# Designing a nanobody against a DUF4313 protein

The target was a DUF4313 domain-containing protein from *Anaerobutyricum hallii*.

Target sequence: MNNKFTYTFLGNQYVLEIYKTSYINNGNLAISAVISETQESFDILTVNVDDLPYGMACLDTNNLPGIYEALMEAGLIYETGFTMKSGFNTYPVALFNVDELPELEVQN

Starting nanobody, numbered sequentially along the chain: QVQLVESGGGLVQVGGSLRLSCVVSGSVSGSYDTGWYRQAPGKRREMVADIQSNGSEIYAGSVKGRFTISRDNAKKTSYLQMNNVKPEDTGVYYCRLRDGGSYWGQGTQVTVSS

Predicted starting complex, target first:
């Protein structure tokens, strides 16, 4: 199962693992990333703007420069050609192959 | 420059409640997202909850139904309401803010005792 990609953030290179979950408010797909080597939480890669079809999510390119390109390079997302605006930001909408992504596991 | 100050940590009994606050000072860019992370002794820092400027919320599975994140934009403050706390919730809780940059508070200790 391929859920790993390389991402450079603020001059540091990370190998990240992505996991799927959902936003409470509307059930939209949310994608969480952890650092592969340490398993420490890295960030939420998505932004919840408005309802989207299953498997689609806005990517947080405002807080995570280059994240769209990094996920595309790794083959983890497909281009949709759509964007969504929220406030002053425009977010690309990407399609994830969600059946091949692990669930973010409950830690009790 | 942006500064985050957490407060409200302390000792709480198993099954009890505690409310953490994070006050934002300085100039933030327009809309921002804010969240809470925690790190228990000897464990990795993990995301607890996040709230977007539009009110959208996401939670770690271990706290769903017990913790609630909220924000008061007029006071530039976020809150983490911790209910029905468990020993596993013990740790240092950090506030985080993202407005294109990324900022962290110094952390507040929460200790759950029986």

All structures and binding effects here were computed, so they are presumably sensible estimates but not measurements.

## The CDR3 arginines

The first candidate, R96L in the nanobody's CDR3 loop, was inferior to the starting design by the score. Arg96 had formed a salt bridge with target Asp43 and a hydrogen bond to the backbone of target Phe42. A leucine side chain can do neither, and it found no lasting contact, which probably explained the decline.

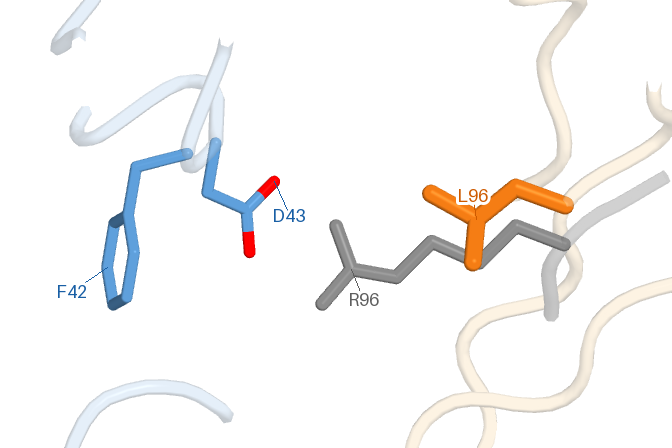
R96L beside target Phe42 and Asp43, with the old side chain in gray, the new one in orange and target residues in blue. Only one of the repeated predictions is pictured each time, with dashes for its possible hydrogen bonds; the text counts only contacts that most of the models share.

With R98Y, predicted affinity decreased sharply. The binder's Arg98 had rested against target Asp43 and Asn63 and formed salt bridges with Asp43 and Asp60. With tyrosine there, the model could not place the nanobody reliably, suggesting that this acidic patch needed a positive partner. The starting design remained the current lead.

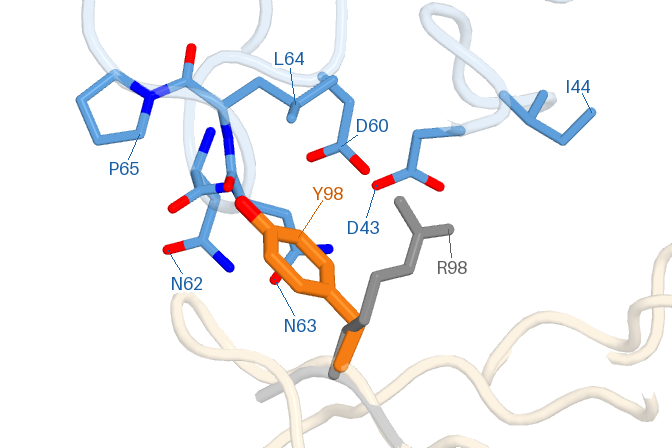
R98Y laid onto the earlier design's pose, near target residues including Asp43, Asp60 and Asn63.

## CDR2 and its partners across the interface

G55A, in CDR2, left predicted affinity essentially unchanged. Gly55 had only grazed target Asn25, whereas Ala55 hydrogen-bonded to it through the backbone. That bond brought no evident advantage, and the replacement was not kept.

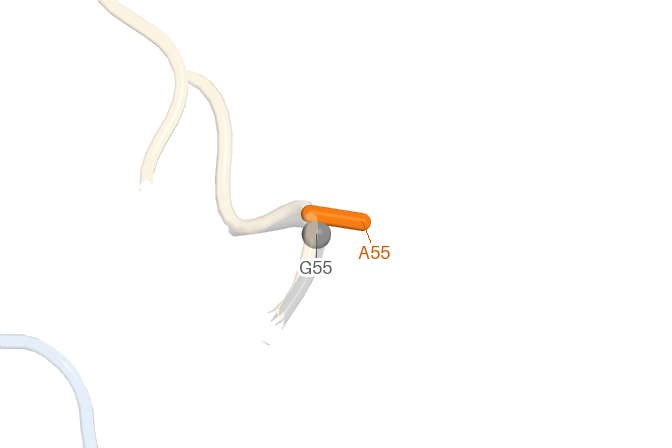
G55A, with no target residue close enough to be drawn.

The next candidate combined E57I and Y59F, both in CDR2, and was more likely to bind, by the model. Ile57 preserved the backbone hydrogen bonds to target Ile24 and Asn25 and added packing against Ile24, which Phe59 also touched, as Tyr59 had. Elsewhere, the binder's Ile58 traded target Thr21 for Ala30, and its Arg98 gained a hydrogen bond to the backbone of target Ile44. More hydrophobic cover for Ile24 was a plausible benefit, although this pair could not separate the two replacements. It became the current lead.

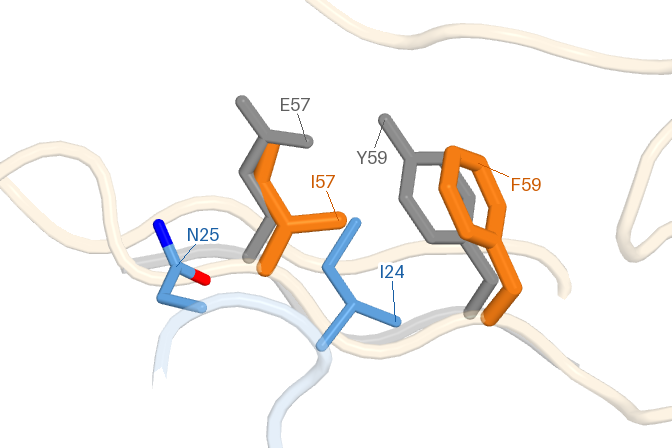
E57I and Y59F beside target Ile24 and Asn25.

Pairing F59M in CDR2 with R98Y in CDR3 was expected to reduce affinity greatly. Met59 only skimmed target Thr21 and Ile24. Tyr98 lay against target Asp43 and Asn63 and hydrogen-bonded to the Asn63 backbone, but the salt bridges and the bond to Ile44 were gone. The binder's Arg44 also lost its hold on target Gln39 and Glu40. Since R98Y had been very costly alone, it may have accounted for much of the drop.

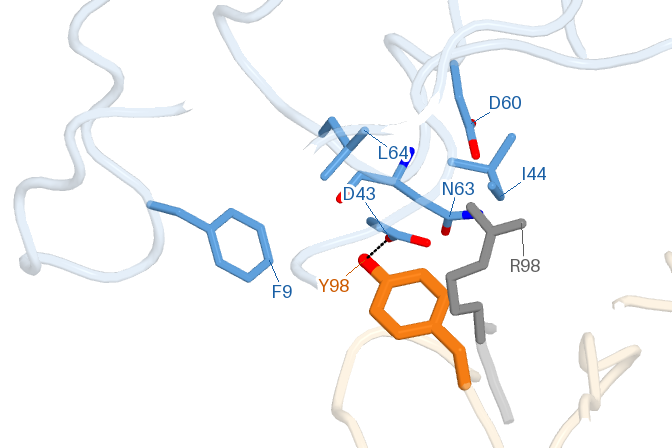
R98Y among target residues including Asp43, Ile44, Asp60 and Asn63.

D50G, at the start of CDR2, was far inferior to the current lead by the score. The binder's Asp50 had sat against target Ile44, and the glycine variant yielded no dependable model of the complex. Removing the side chain may have left a gap or loosened the base of the loop.

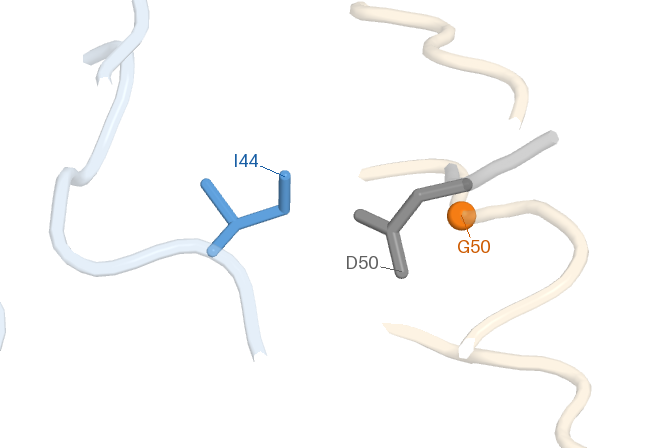
D50G next to target Ile44.

Predicted affinity increased with G55Q. In the current lead, Gly55 already made a backbone hydrogen bond to target Asn25, and glutamine simply retained it. Farther away, the nanobody's framework residue Arg45 gained packing and a salt bridge with target Glu40. The contacts at position 55 did not explain the improvement, but Gln55 was carried forward.

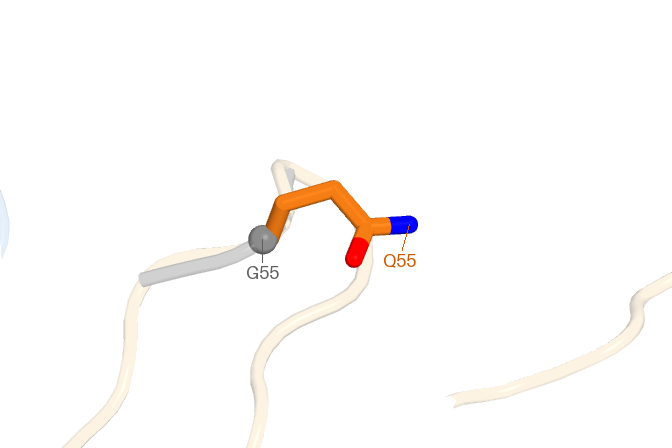
G55Q, with no target residue near enough to be shown.

S56R made the nanobody much less likely to bind, by the model. Its small Ser56 had nestled against target Asn48 and hydrogen-bonded to it, while the arginine variant had no convincing bound arrangement. A long, charged side chain was probably hard to accommodate in the space serine occupied.

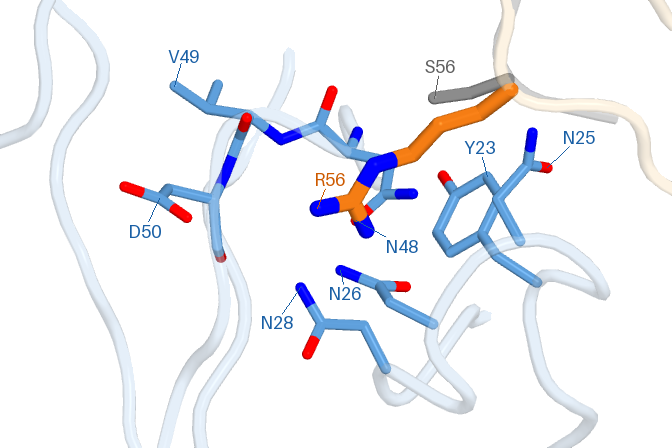
S56R laid onto the earlier design's pose, near target residues including Tyr23, Asn25 and Asn48.

F59Y restored the original tyrosine and was expected to enhance affinity. Both rings packed against target Ile24, and the binder's Arg44 shifted its hydrogen bond from the backbone of target Gln39 to that of Thr38. The added hydroxyl had no identified partner, so the reason for the gain was unclear. The result did hint that E57I had driven the earlier paired improvement. This candidate became the current lead, carrying Gln55, Ile57 and Tyr59.

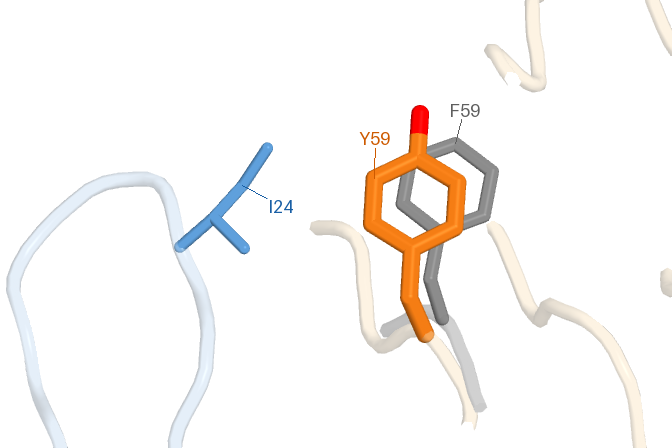
F59Y beside target Ile24.

## Loop contacts with target Asn48 and Asn63

N54H, in CDR2, brought a large decrease in predicted affinity. Asn54 had hydrogen-bonded to the backbone of target Asn48, whereas His54 merely brushed target Ser86. A new contact between binder Ser62 and target Val106 evidently did not compensate. Histidine can form hydrogen bonds, but its bulkier ring apparently could not reproduce the geometry of the small amide.

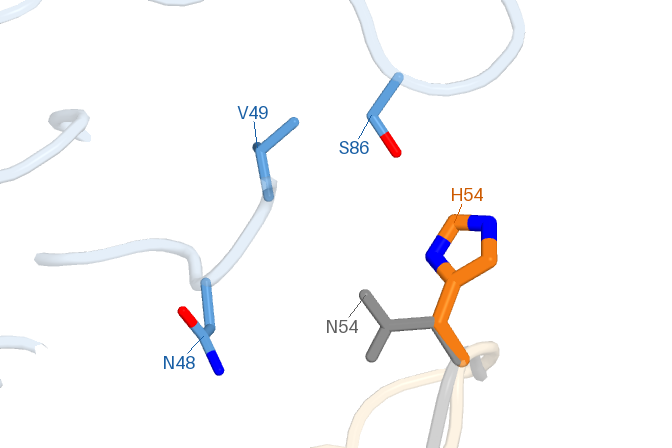
N54H with target Asn48, Val49 and Ser86.

In CDR3, G100P was inferior by the score. The backbone of Gly100 had hydrogen-bonded to target Asn63, which proline hardly reached, and the binder's Arg96 lost its bond to target Phe42. Proline lacks a backbone NH and restricts the shape of a loop, either of which could have mattered. Glycine stayed.

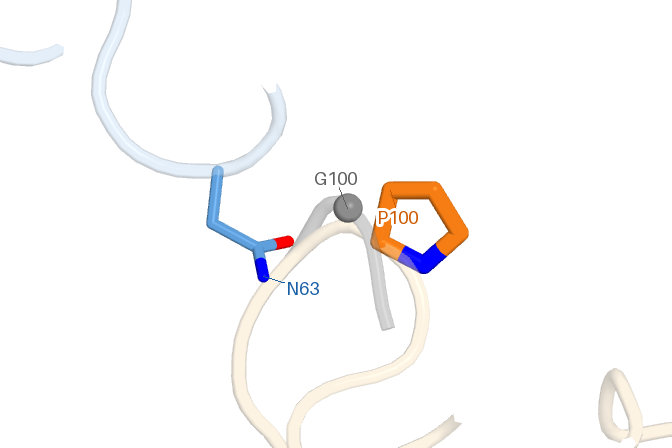
G100P next to target Asn63.

## CDR2 along target Ile24 and Asn48

A candidate with I57E in CDR2 and D99F in CDR3 was far less likely to bind, by the model. Glu57 kept the backbone hydrogen bonds to target Ile24 and Asn25 but gave up the packing against Ile24. Binder position 99 made only glancing contact with target Asn63, whether as aspartate or phenylalanine. The visible loss was at position 57, though either replacement could have contributed.

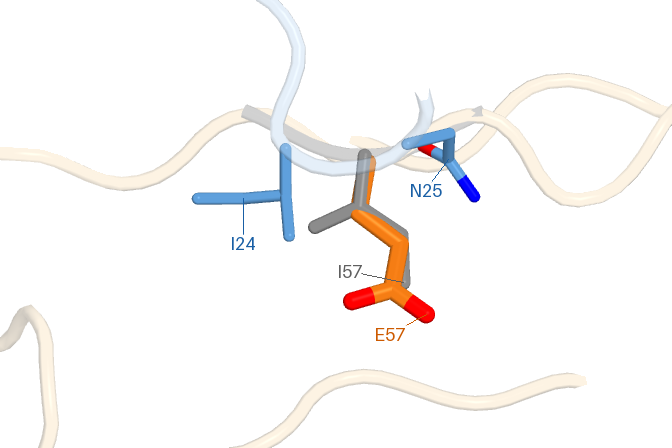
I57E, from the paired candidate, beside target Ile24 and Asn25.

S56Q was expected to reduce affinity substantially. In the current lead, Ser56 fitted against target Tyr23 and Asn48 and hydrogen-bonded to the latter. Gln56 managed only faint contact with target Asn25 and Asn48. Because neutral glutamine and charged arginine both fared badly, size seemed a likelier problem than charge.

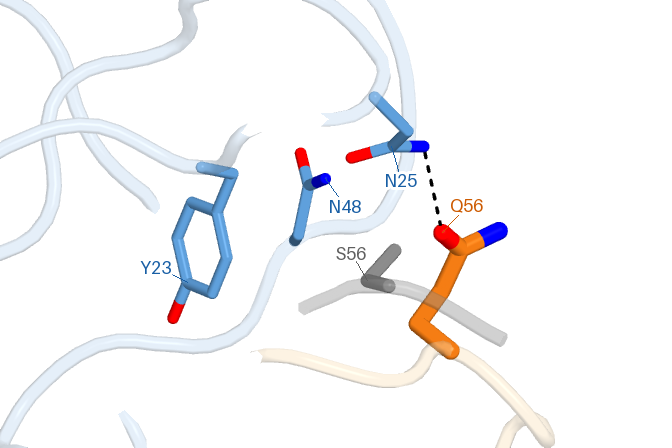
S56Q with target Tyr23, Asn25 and Asn48.

On its own, I57E was far inferior by the score. Again the backbone hydrogen bonds survived while the packing against target Ile24 disappeared, and the binder's Ile58 also lost contact with target Ala30. This isolated the value of Ile57 and showed that a large drop did not require D99F. A branched hydrocarbon presumably suited the nonpolar Ile24 much better than a carboxylate did.

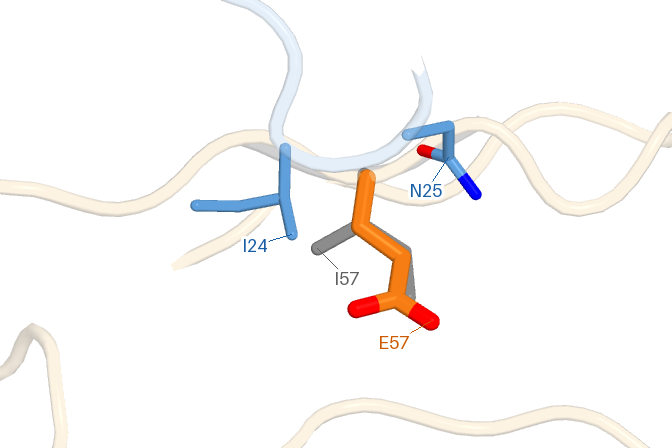
The single replacement I57E beside target Ile24 and Asn25.

When N54M and I58Y were made together, predicted affinity decreased steeply. Asn54 had supplied a hydrogen bond to the backbone of target Asn48, and Ile58 had tucked against target Tyr23, Ala30 and Ile44. No trustworthy complex emerged for the variant. Methionine could not donate that hydrogen bond, and tyrosine may have crowded the space around position 58, but their effects could not be separated.

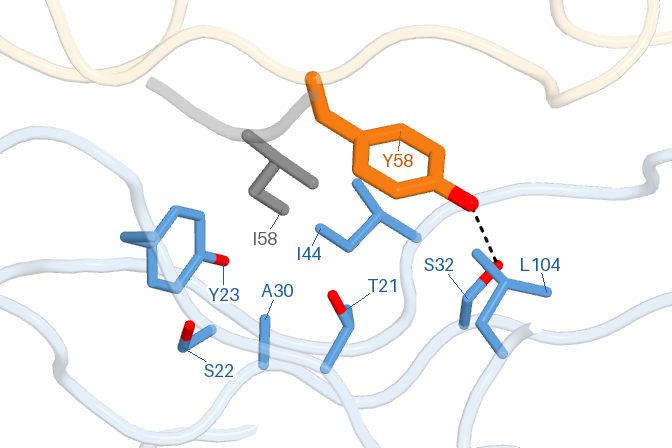
I58Y among target residues including Thr21, Tyr23, Ala30 and Ile44.

By the model, N54I was also much less likely to bind. It removed the amide that had bonded to the backbone of target Asn48, and the nanobody's placement became uncertain. Histidine, methionine and isoleucine had all appeared at position 54 in much poorer candidates, consistent with a need for a compact, well-placed hydrogen-bonding group.

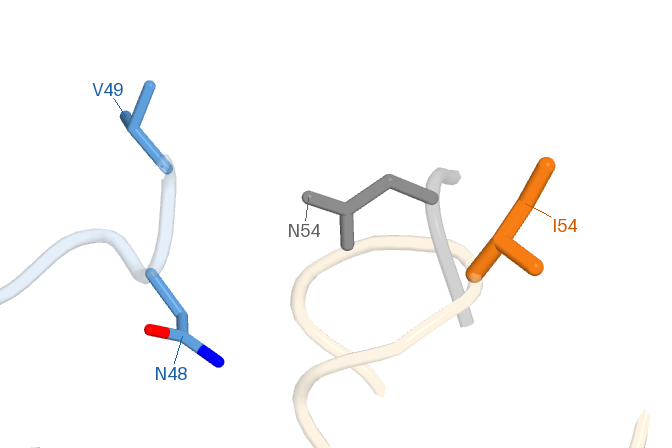
N54I laid onto the earlier design's pose, beside target Asn48 and Val49.

## The whole interface

The best design was the lead established by F59Y. It differed from the starting nanobody only by G55Q and E57I, yet it was far superior by the score, and its interface was predicted with confidence.

Final sequence: QVQLVESGGGLVQVGGSLRLSCVVSGSVSGSYDTGWYRQAPGKRREMVADIQSNQSIIYAGSVKGRFTISRDNAKKTSYLQMNNVKPEDTGVYYCRLRDGGSYWGQGTQVTVSS

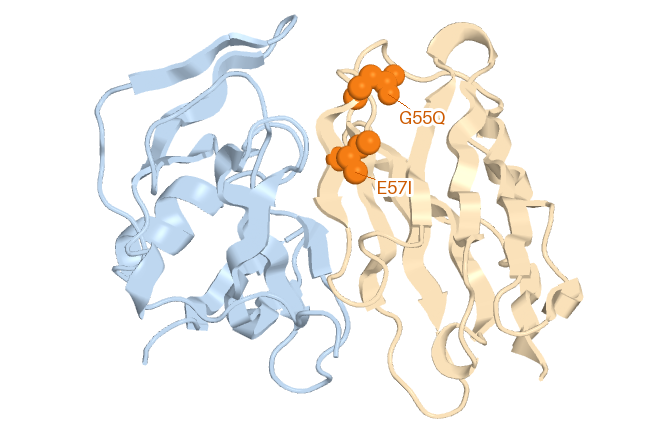
The final complex, with the target in pale blue, the binder in pale orange and the side chains that differ from the start as orange spheres.

Against this target, the predictions favored positive charge in CDR3. The binder's Arg96 and Arg98 both paired with target Asp43, and Arg98 also reached Asp60. Nearby, a flexible Gly100 offered its backbone to target Asn63.

In CDR2, they favored small polar side chains, Asn54 and Ser56, facing target Asn48, and a hydrophobic Ile57 against target Ile24. Tyrosine was preferred to phenylalanine at binder position 59, and glutamine to glycine at 55, for reasons the local contacts left open. The binder's Asp50 and Ile58 both met target Ile44, although Ile58 was never changed alone. Its Gln52 and framework residues such as Tyr37, Arg44, Arg45 and Met47 also made contacts, but their preferences went untested.

The predictions argued against neutral replacements for the CDR3 arginines, larger or nonpolar side chains at 54, long ones at 56, glutamate at 57, glycine at 50 and proline at 100. Overall, they favored preserving the salt bridges and close-fitting hydrogen bonds while adding nonpolar contact with target Ile24.